# Designing a minibinder against a LIM domain protein

Our target is a LIM zinc-binding domain-containing protein from Euteleosteomorpha.

Target sequence: MVNSQVGSGVASPPRSCAGCGGKIADRFLLFSMERYWHTRCLNCSCCHAHLGDIGTTCYSKGGMILCRSDYIRLFGHSGACSTCGQSIPANEMVMRAQGNVYHLKVRPPGLTVVSCFTCATCRNRLVPGDRFHYVNGTIFCEHDRPGGALLSSHLPPTAEQPCVA

Starting minibinder: QLFYAVLFQNSLEKDPNYIFVGASFEKDENGNLIPKRVIYYEKKDGEYILKEGPAYYFFGISPIKKKKI

Co-folded model of the target and the binder:
Amino acid sequence: MVNSQVGSGVASPPRSCAGCGGKIADRFLLFSMERYWHTRCLNCSCCHAHLGDIGTTCYSKGGMILCRSDYIRLFGHSGACSTCGQSIPANEMVMRAQGNVYHLKVRPPGLTVVSCFTCATCRNRLVPGDRFHYVNGTIFCEHDRPGGALLSSHLPPTAEQPCVA
Amino acid sequence: QLFYAVLFQNSLEKDPNYIFVGASFEKDENGNLIPKRVIYYEKKDGEYILKEGPAYYFFGISPIKKKKI
């Protein structure tokens, strides 16, 4: 039995609870949000449930720490898709551009295409990782610029945008 | 200005000093894509610096790991 681990100067890191600030000496602790917590100190701000007991994920928003149910209740909202106008369920991933949201459908793994997130010129679908231009609520794929057809075919130039914070 | 097409859950609070670039994802038990790491630009002294970090800084979603002391 060789549990004498004092050779590294400190056998374990200091474990202060992110919730109460106290030292964690219990048999169990939680690690979440890059911090350590007493099991009793990681609680939903709304229902006060011990989050380590009810699930494997917590949600942080608005200065609160939440269970999934309260997160969806408070911040789960159906935004209307900017292309098709239909609501997007709160738990669905979306494509987002400058405050607008668009449906995103995951097809085969690693390739996601949604008809609602397409280039206005070539109608090509945009996938995660693609770069694109966003002008006055309209999406143009990066390809339309590098291919030169839109820019070299005497179409109107894209609107200039100042850098906005 | 070019934008990046990224999967995005409607929980991200955007600070104007940070420009989101992209994220890596994993599926949870229900098939939902959960962001794990993010790539972003941070504005410092008028310059944008490319950085990587945990997705919870932008998405507010974190796993809970229970450990025995």

Every structure and outcome we will discuss is computed rather than measured.

## The first strand and its surroundings

We begin with L33M, in the binder's third strand, where leucine makes no lasting contact with the target. Computed binding is essentially unchanged, so the starting design remains the incumbent, the best so far. Methionine only grazes the target's P128, probably too lightly to matter.

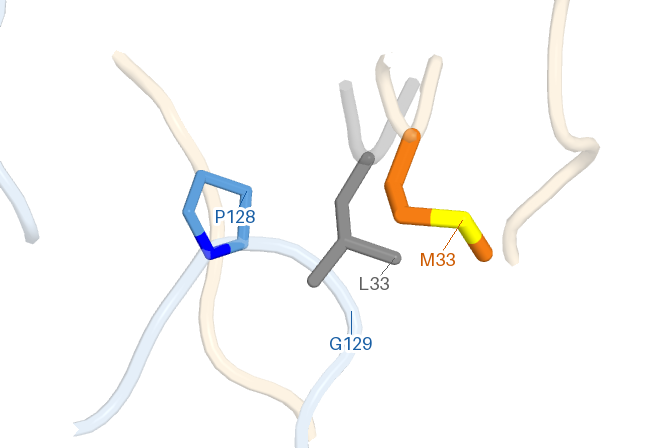
L33M beside target P128 and G129, with the old side chain gray, the new one orange and target residues blue. Dashes in these pictures mark polar contacts in a single prediction; the text follows the consensus of the predictions, so the two can differ.

Next, L7F and Y8-for-F8, or F8Y, arrive together in the first strand. L7 rests against the target's M93, L104 and P128, while F8 touches V94 and R96 and pairs with V94's backbone. Computed binding goes up, and this mutant becomes the incumbent. The binder shifts: F7 meets target F117, L126, V127 and P128, Y8 has no stable contact, and binder V6, V21 and I34 gain packing. A larger ring may suit that nonpolar patch, but we cannot credit either mutation alone.

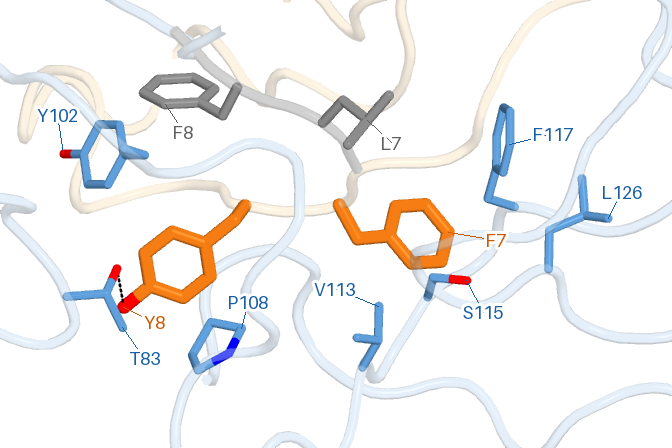
L7F and F8Y, with target residues including Y102, F117 and L126.

Now take F7W with I61D. F7 occupies that same patch, and I61, in the fifth strand, leans on the target's Y59. The mutant scores far below the incumbent, and the binder cannot be placed reliably. Tryptophan may be too large, or aspartate a poor partner for an aromatic ring.

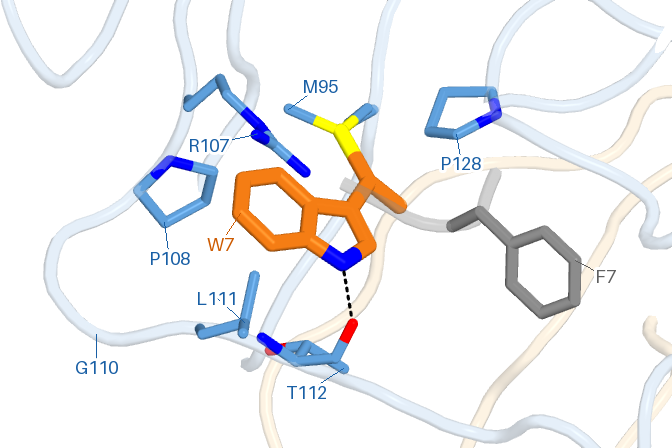
F7W, with target residues including M95, P108 and P128.

## Around the target's T56

The next mutant combines L50F and I64R. L50, in the fourth strand, touches target Y134 and I139. Loop residue I64 pairs with the backbone of target T56 and sits in a pocket that includes L30, L42, L51 and C58. Computed binding goes down sharply, and no dependable structure emerges. Burying a charge among leucines is a plausible cause, though the phenylalanine may contribute.

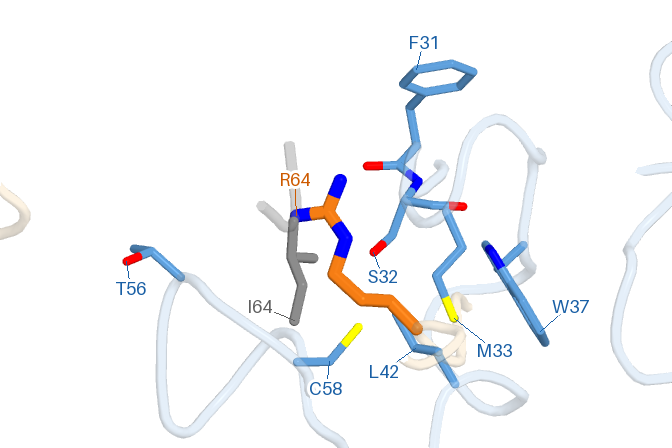
I64R, with target residues including L42, T56 and C58.

D28P changes a second-strand aspartate that just brushes the target's T56 and T57. It is expected to hurt. We have no trustworthy pose to inspect, but proline restricts the backbone and lacks an amide hydrogen, so it may distort the strand.

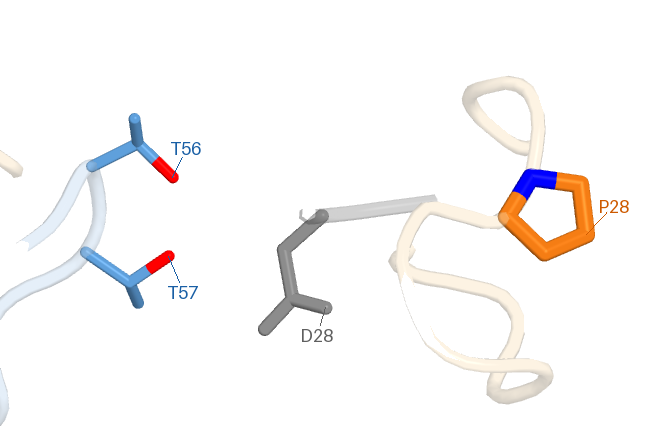
D28P beside target T56 and T57.

What about P63L? This fifth-strand proline hydrogen-bonds through its backbone to the target's S32. The mutant scores far above the incumbent and replaces it. Leucine keeps that bond, while the binder resettles so that its E29 hydrogen-bonds to target T56 and its Y41 reaches target P162. Position 63's own contacts do not explain the gain; perhaps a freer backbone lets other parts fit better.

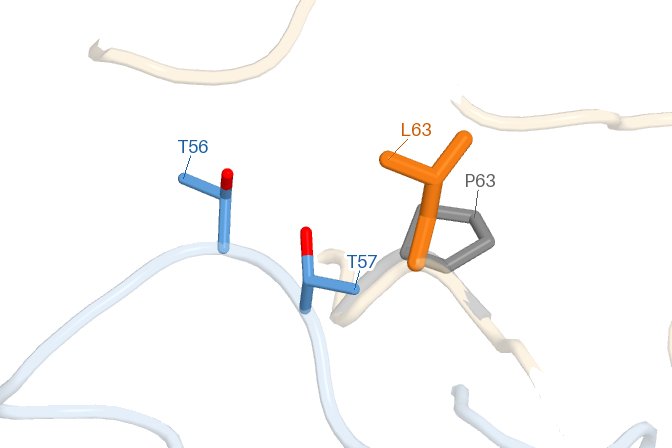
P63L, shown with target T56 and T57.

With L33Y we return to a leucine that still has no regular partner on the target. The mutation is predicted to destabilize the complex greatly. Tyrosine finds no partner either, and the binder moves, separating its P35 from target M93 and its Y41 from target P162. Since flexible methionine is tolerated in the starting design, the rigid ring may be the difficulty.

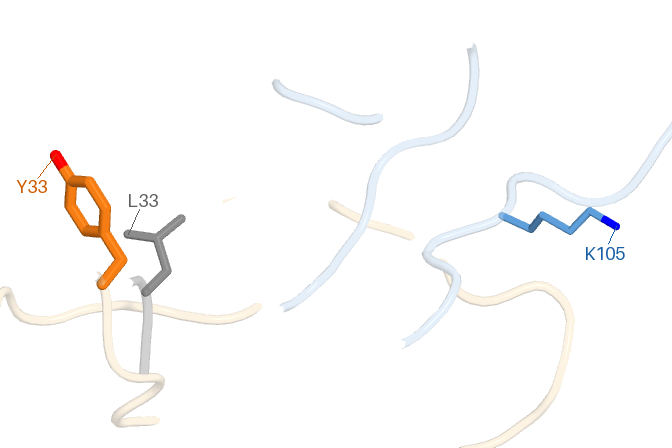
L33Y, shown with target K105.

E29L replaces the loop glutamate that hydrogen-bonds to both the side chain and backbone of target T56. Computed binding goes down steeply. Leucine still lies against T56, but its side chain cannot form those bonds, and binder Y41 and Y57 lose contacts too. Packing alone seems a poor substitute here.

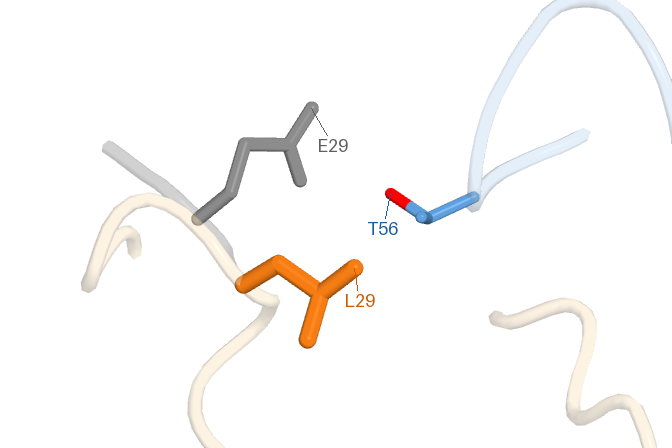
E29L beside target T56.

## The flanks and the C-terminal stretch

Y48L alters a fourth-strand tyrosine that only skims the target's T158 and A159. The mutant scores far below the incumbent. Leucine grazes target V113 in a shifted pose, and binder P35 and Y41 lose their packing. Such faint contacts at position 48 explain little; the tyrosine may instead support the binder's own fold.

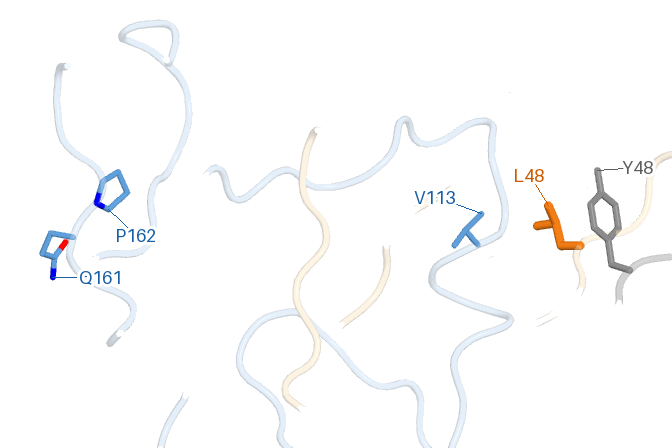
Y48L, shown with target V113, Q161 and P162.

At the binder's tip we try I69Q. The isoleucine lies against target R27 and L29 and pairs with R27's backbone. This is expected to hurt badly, and the binder's placement becomes uncertain. A nonpolar side chain may be what holds down the end of the chain.

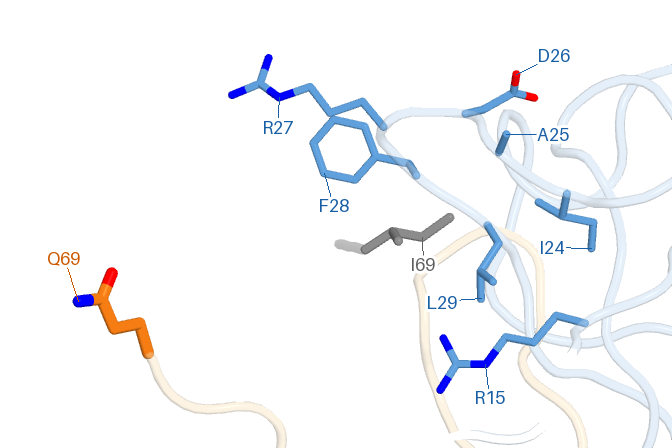
I69Q, with target residues including I24, R27 and L29.

D28H revisits the aspartate at the fringe of target T56 and T57. Computed binding goes down a long way. Histidine actually packs against T56 and hydrogen-bonds to it, but the binder shifts, its E29 loses the bond to T56's backbone, and its P35 and Y41 disengage. The new contact apparently costs more than it brings.

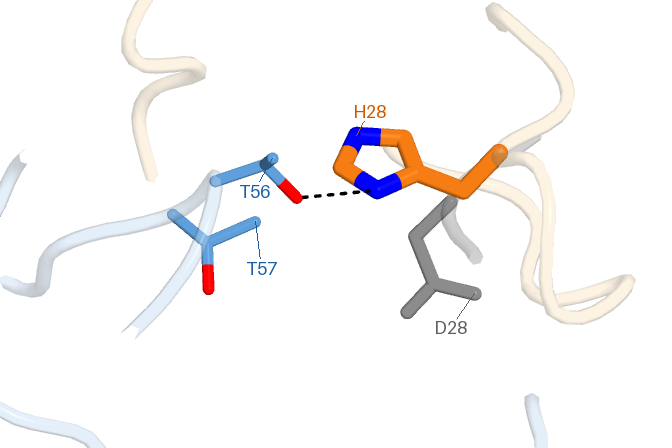
D28H beside target T56 and T57.

S62T adds a methyl group in the fifth strand. The serine hydrogen-bonds to target S32 and to the backbones of M33 and C58, and also nestles against M33. The mutation is predicted to destabilize the complex severely. Of those contacts, threonine keeps only the C58 backbone pairing, and binder E29 loses its hydrogen bonds. There seems to be too little room for a branched side chain to aim its hydroxyl.

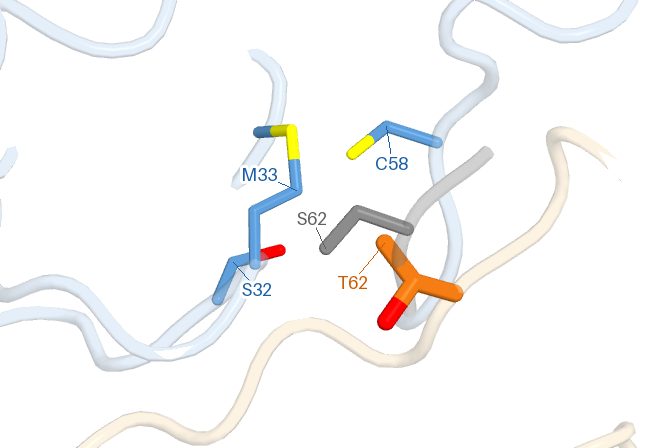
S62T among target S32, M33 and C58.

Now I64K, on its own, changes the isoleucine in the target's leucine-lined pocket. The mutant scores far below the incumbent, with no convincing bound arrangement. This time position 64 is isolated, supporting the inference that the pocket disfavors a long, charged side chain.

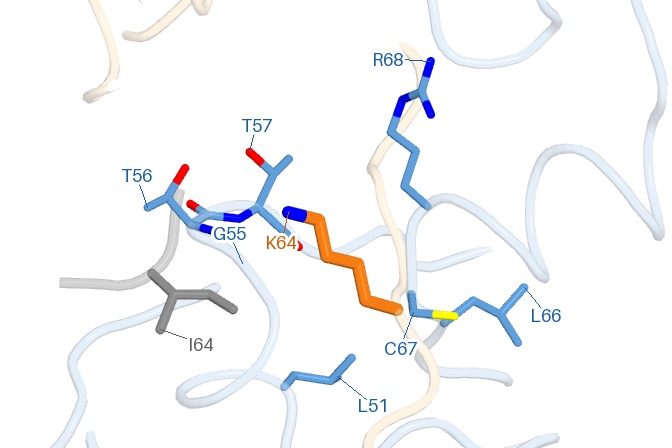
I64K, with target residues including L51, T56 and T57.

K68R changes a sixth-strand lysine that rests on target F28, near the similarly charged R27. Computed binding goes up, and we have a new incumbent. Arginine keeps the F28 contact and, although still positive, no longer brings its charge so close to R27. The pose also adjusts, pairing binder V6 and Y8 with the backbones of target R96 and V94. Reduced repulsion and longer strand pairing could both contribute.

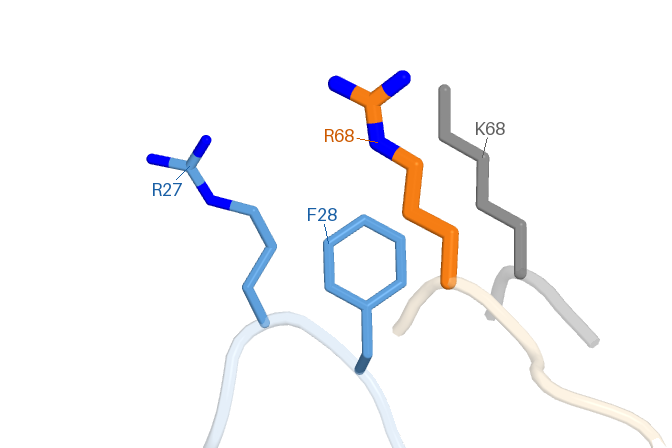
K68R beside target R27 and F28.

## Side chains along the paired strands

Back in the first strand, we combine Y4F and A5L. Y4 touches target R131, while A5 fits against D130 and F132 and pairs with D130's backbone. Together they are expected to hurt greatly. F4 retains its contact and L5 reaches target F117 and L126 through P128, but binder F7 leaves P128, and V6 and Y8 lose their backbone pairing. Leucine may crowd out F7, although we cannot exclude an effect of the missing hydroxyl.

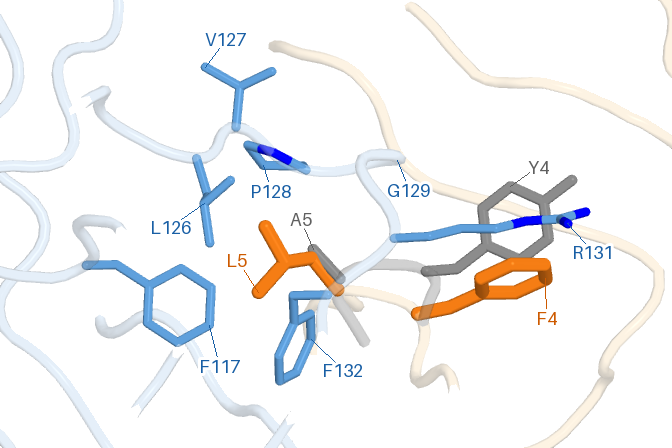
Y4F and A5L, with target residues including F117, P128, R131 and F132.

Consider E29S with K66W. E29 hydrogen-bonds to target T56, and K66, in the sixth strand, lies across target F28 and L30. Computed binding goes down markedly. Tryptophan keeps that packing, adds target T39 and G52, and bonds to G52's backbone, whereas serine scarcely reaches T56. Losing glutamate's bond would fit the E29L result, but the bulky ring may share the blame.

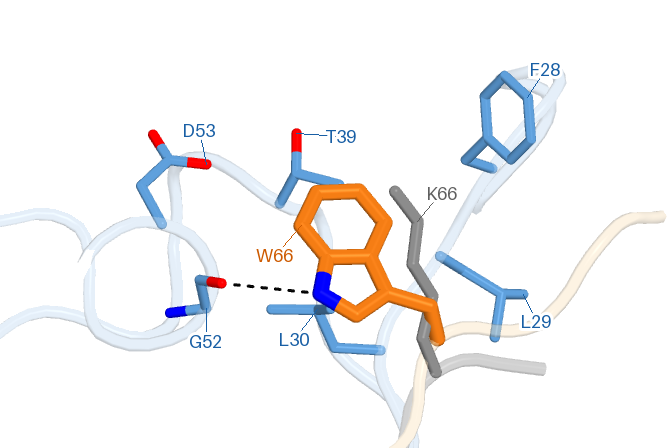
K66W, with target residues including F28, L30, T39 and G52.

Y56E comes paired with I64A. Y56, in the binder's helix, touches target M33 and hydrogen-bonds to S60, while I64 fills its usual pocket. The mutant scores far below the incumbent and yields no reliable pose. Alanine probably leaves a cavity and glutamate removes aromatic packing, but we cannot separate their effects.

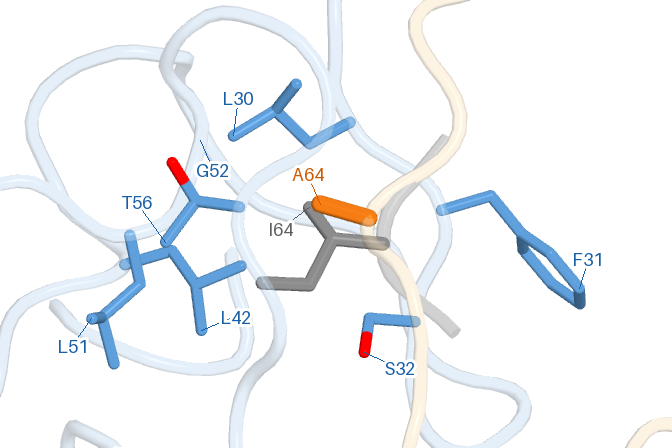
I64A, with target residues including L30, L42 and L51.

## The interface as a whole

The best design carries L7F, F8Y, P63L and K68R. It scores far above the start, and its interface is predicted with confidence.

Final sequence: QLFYAVFYQNSLEKDPNYIFVGASFEKDENGNLIPKRVIYYEKKDGEYILKEGPAYYFFGISLIKKKRI

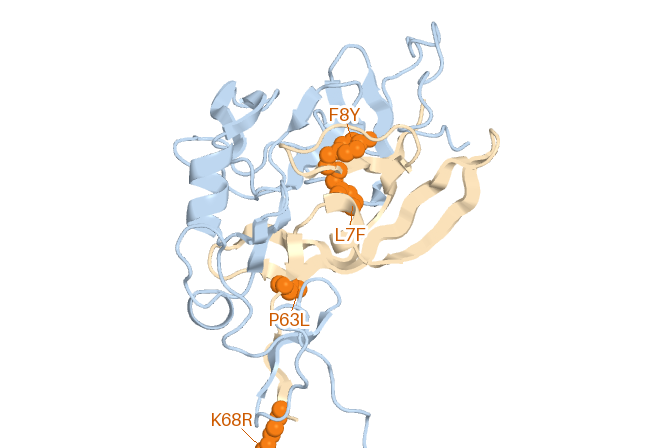
The final complex, with the target pale blue, the binder pale orange and side chains that differ from the start as orange spheres.

So what does this target want? The predictions favor a binder that pairs backbones with it along both terminal stretches. Binder positions 3 to 8 run beside target F132, D130, R96 and V94, with aromatic residues at 3 and 7 and, tentatively, a small one at 5. Positions 60 to 69 follow the target's T56 to S60 and R27 to S32. Here the preference is for serine at 62, leucine over proline at 63, arginine over lysine at 68, and nonpolar isoleucines at 64 and 69. Between these stretches, the predictions favor a glutamate at 29 that can hydrogen-bond to target T56.

They disfavor positive charge at binder position 64, branching at 62 and a polar replacement at 69. They also favor keeping D28, L33 and Y48, where a mutation can lower computed binding even when the original residue hardly touches the target.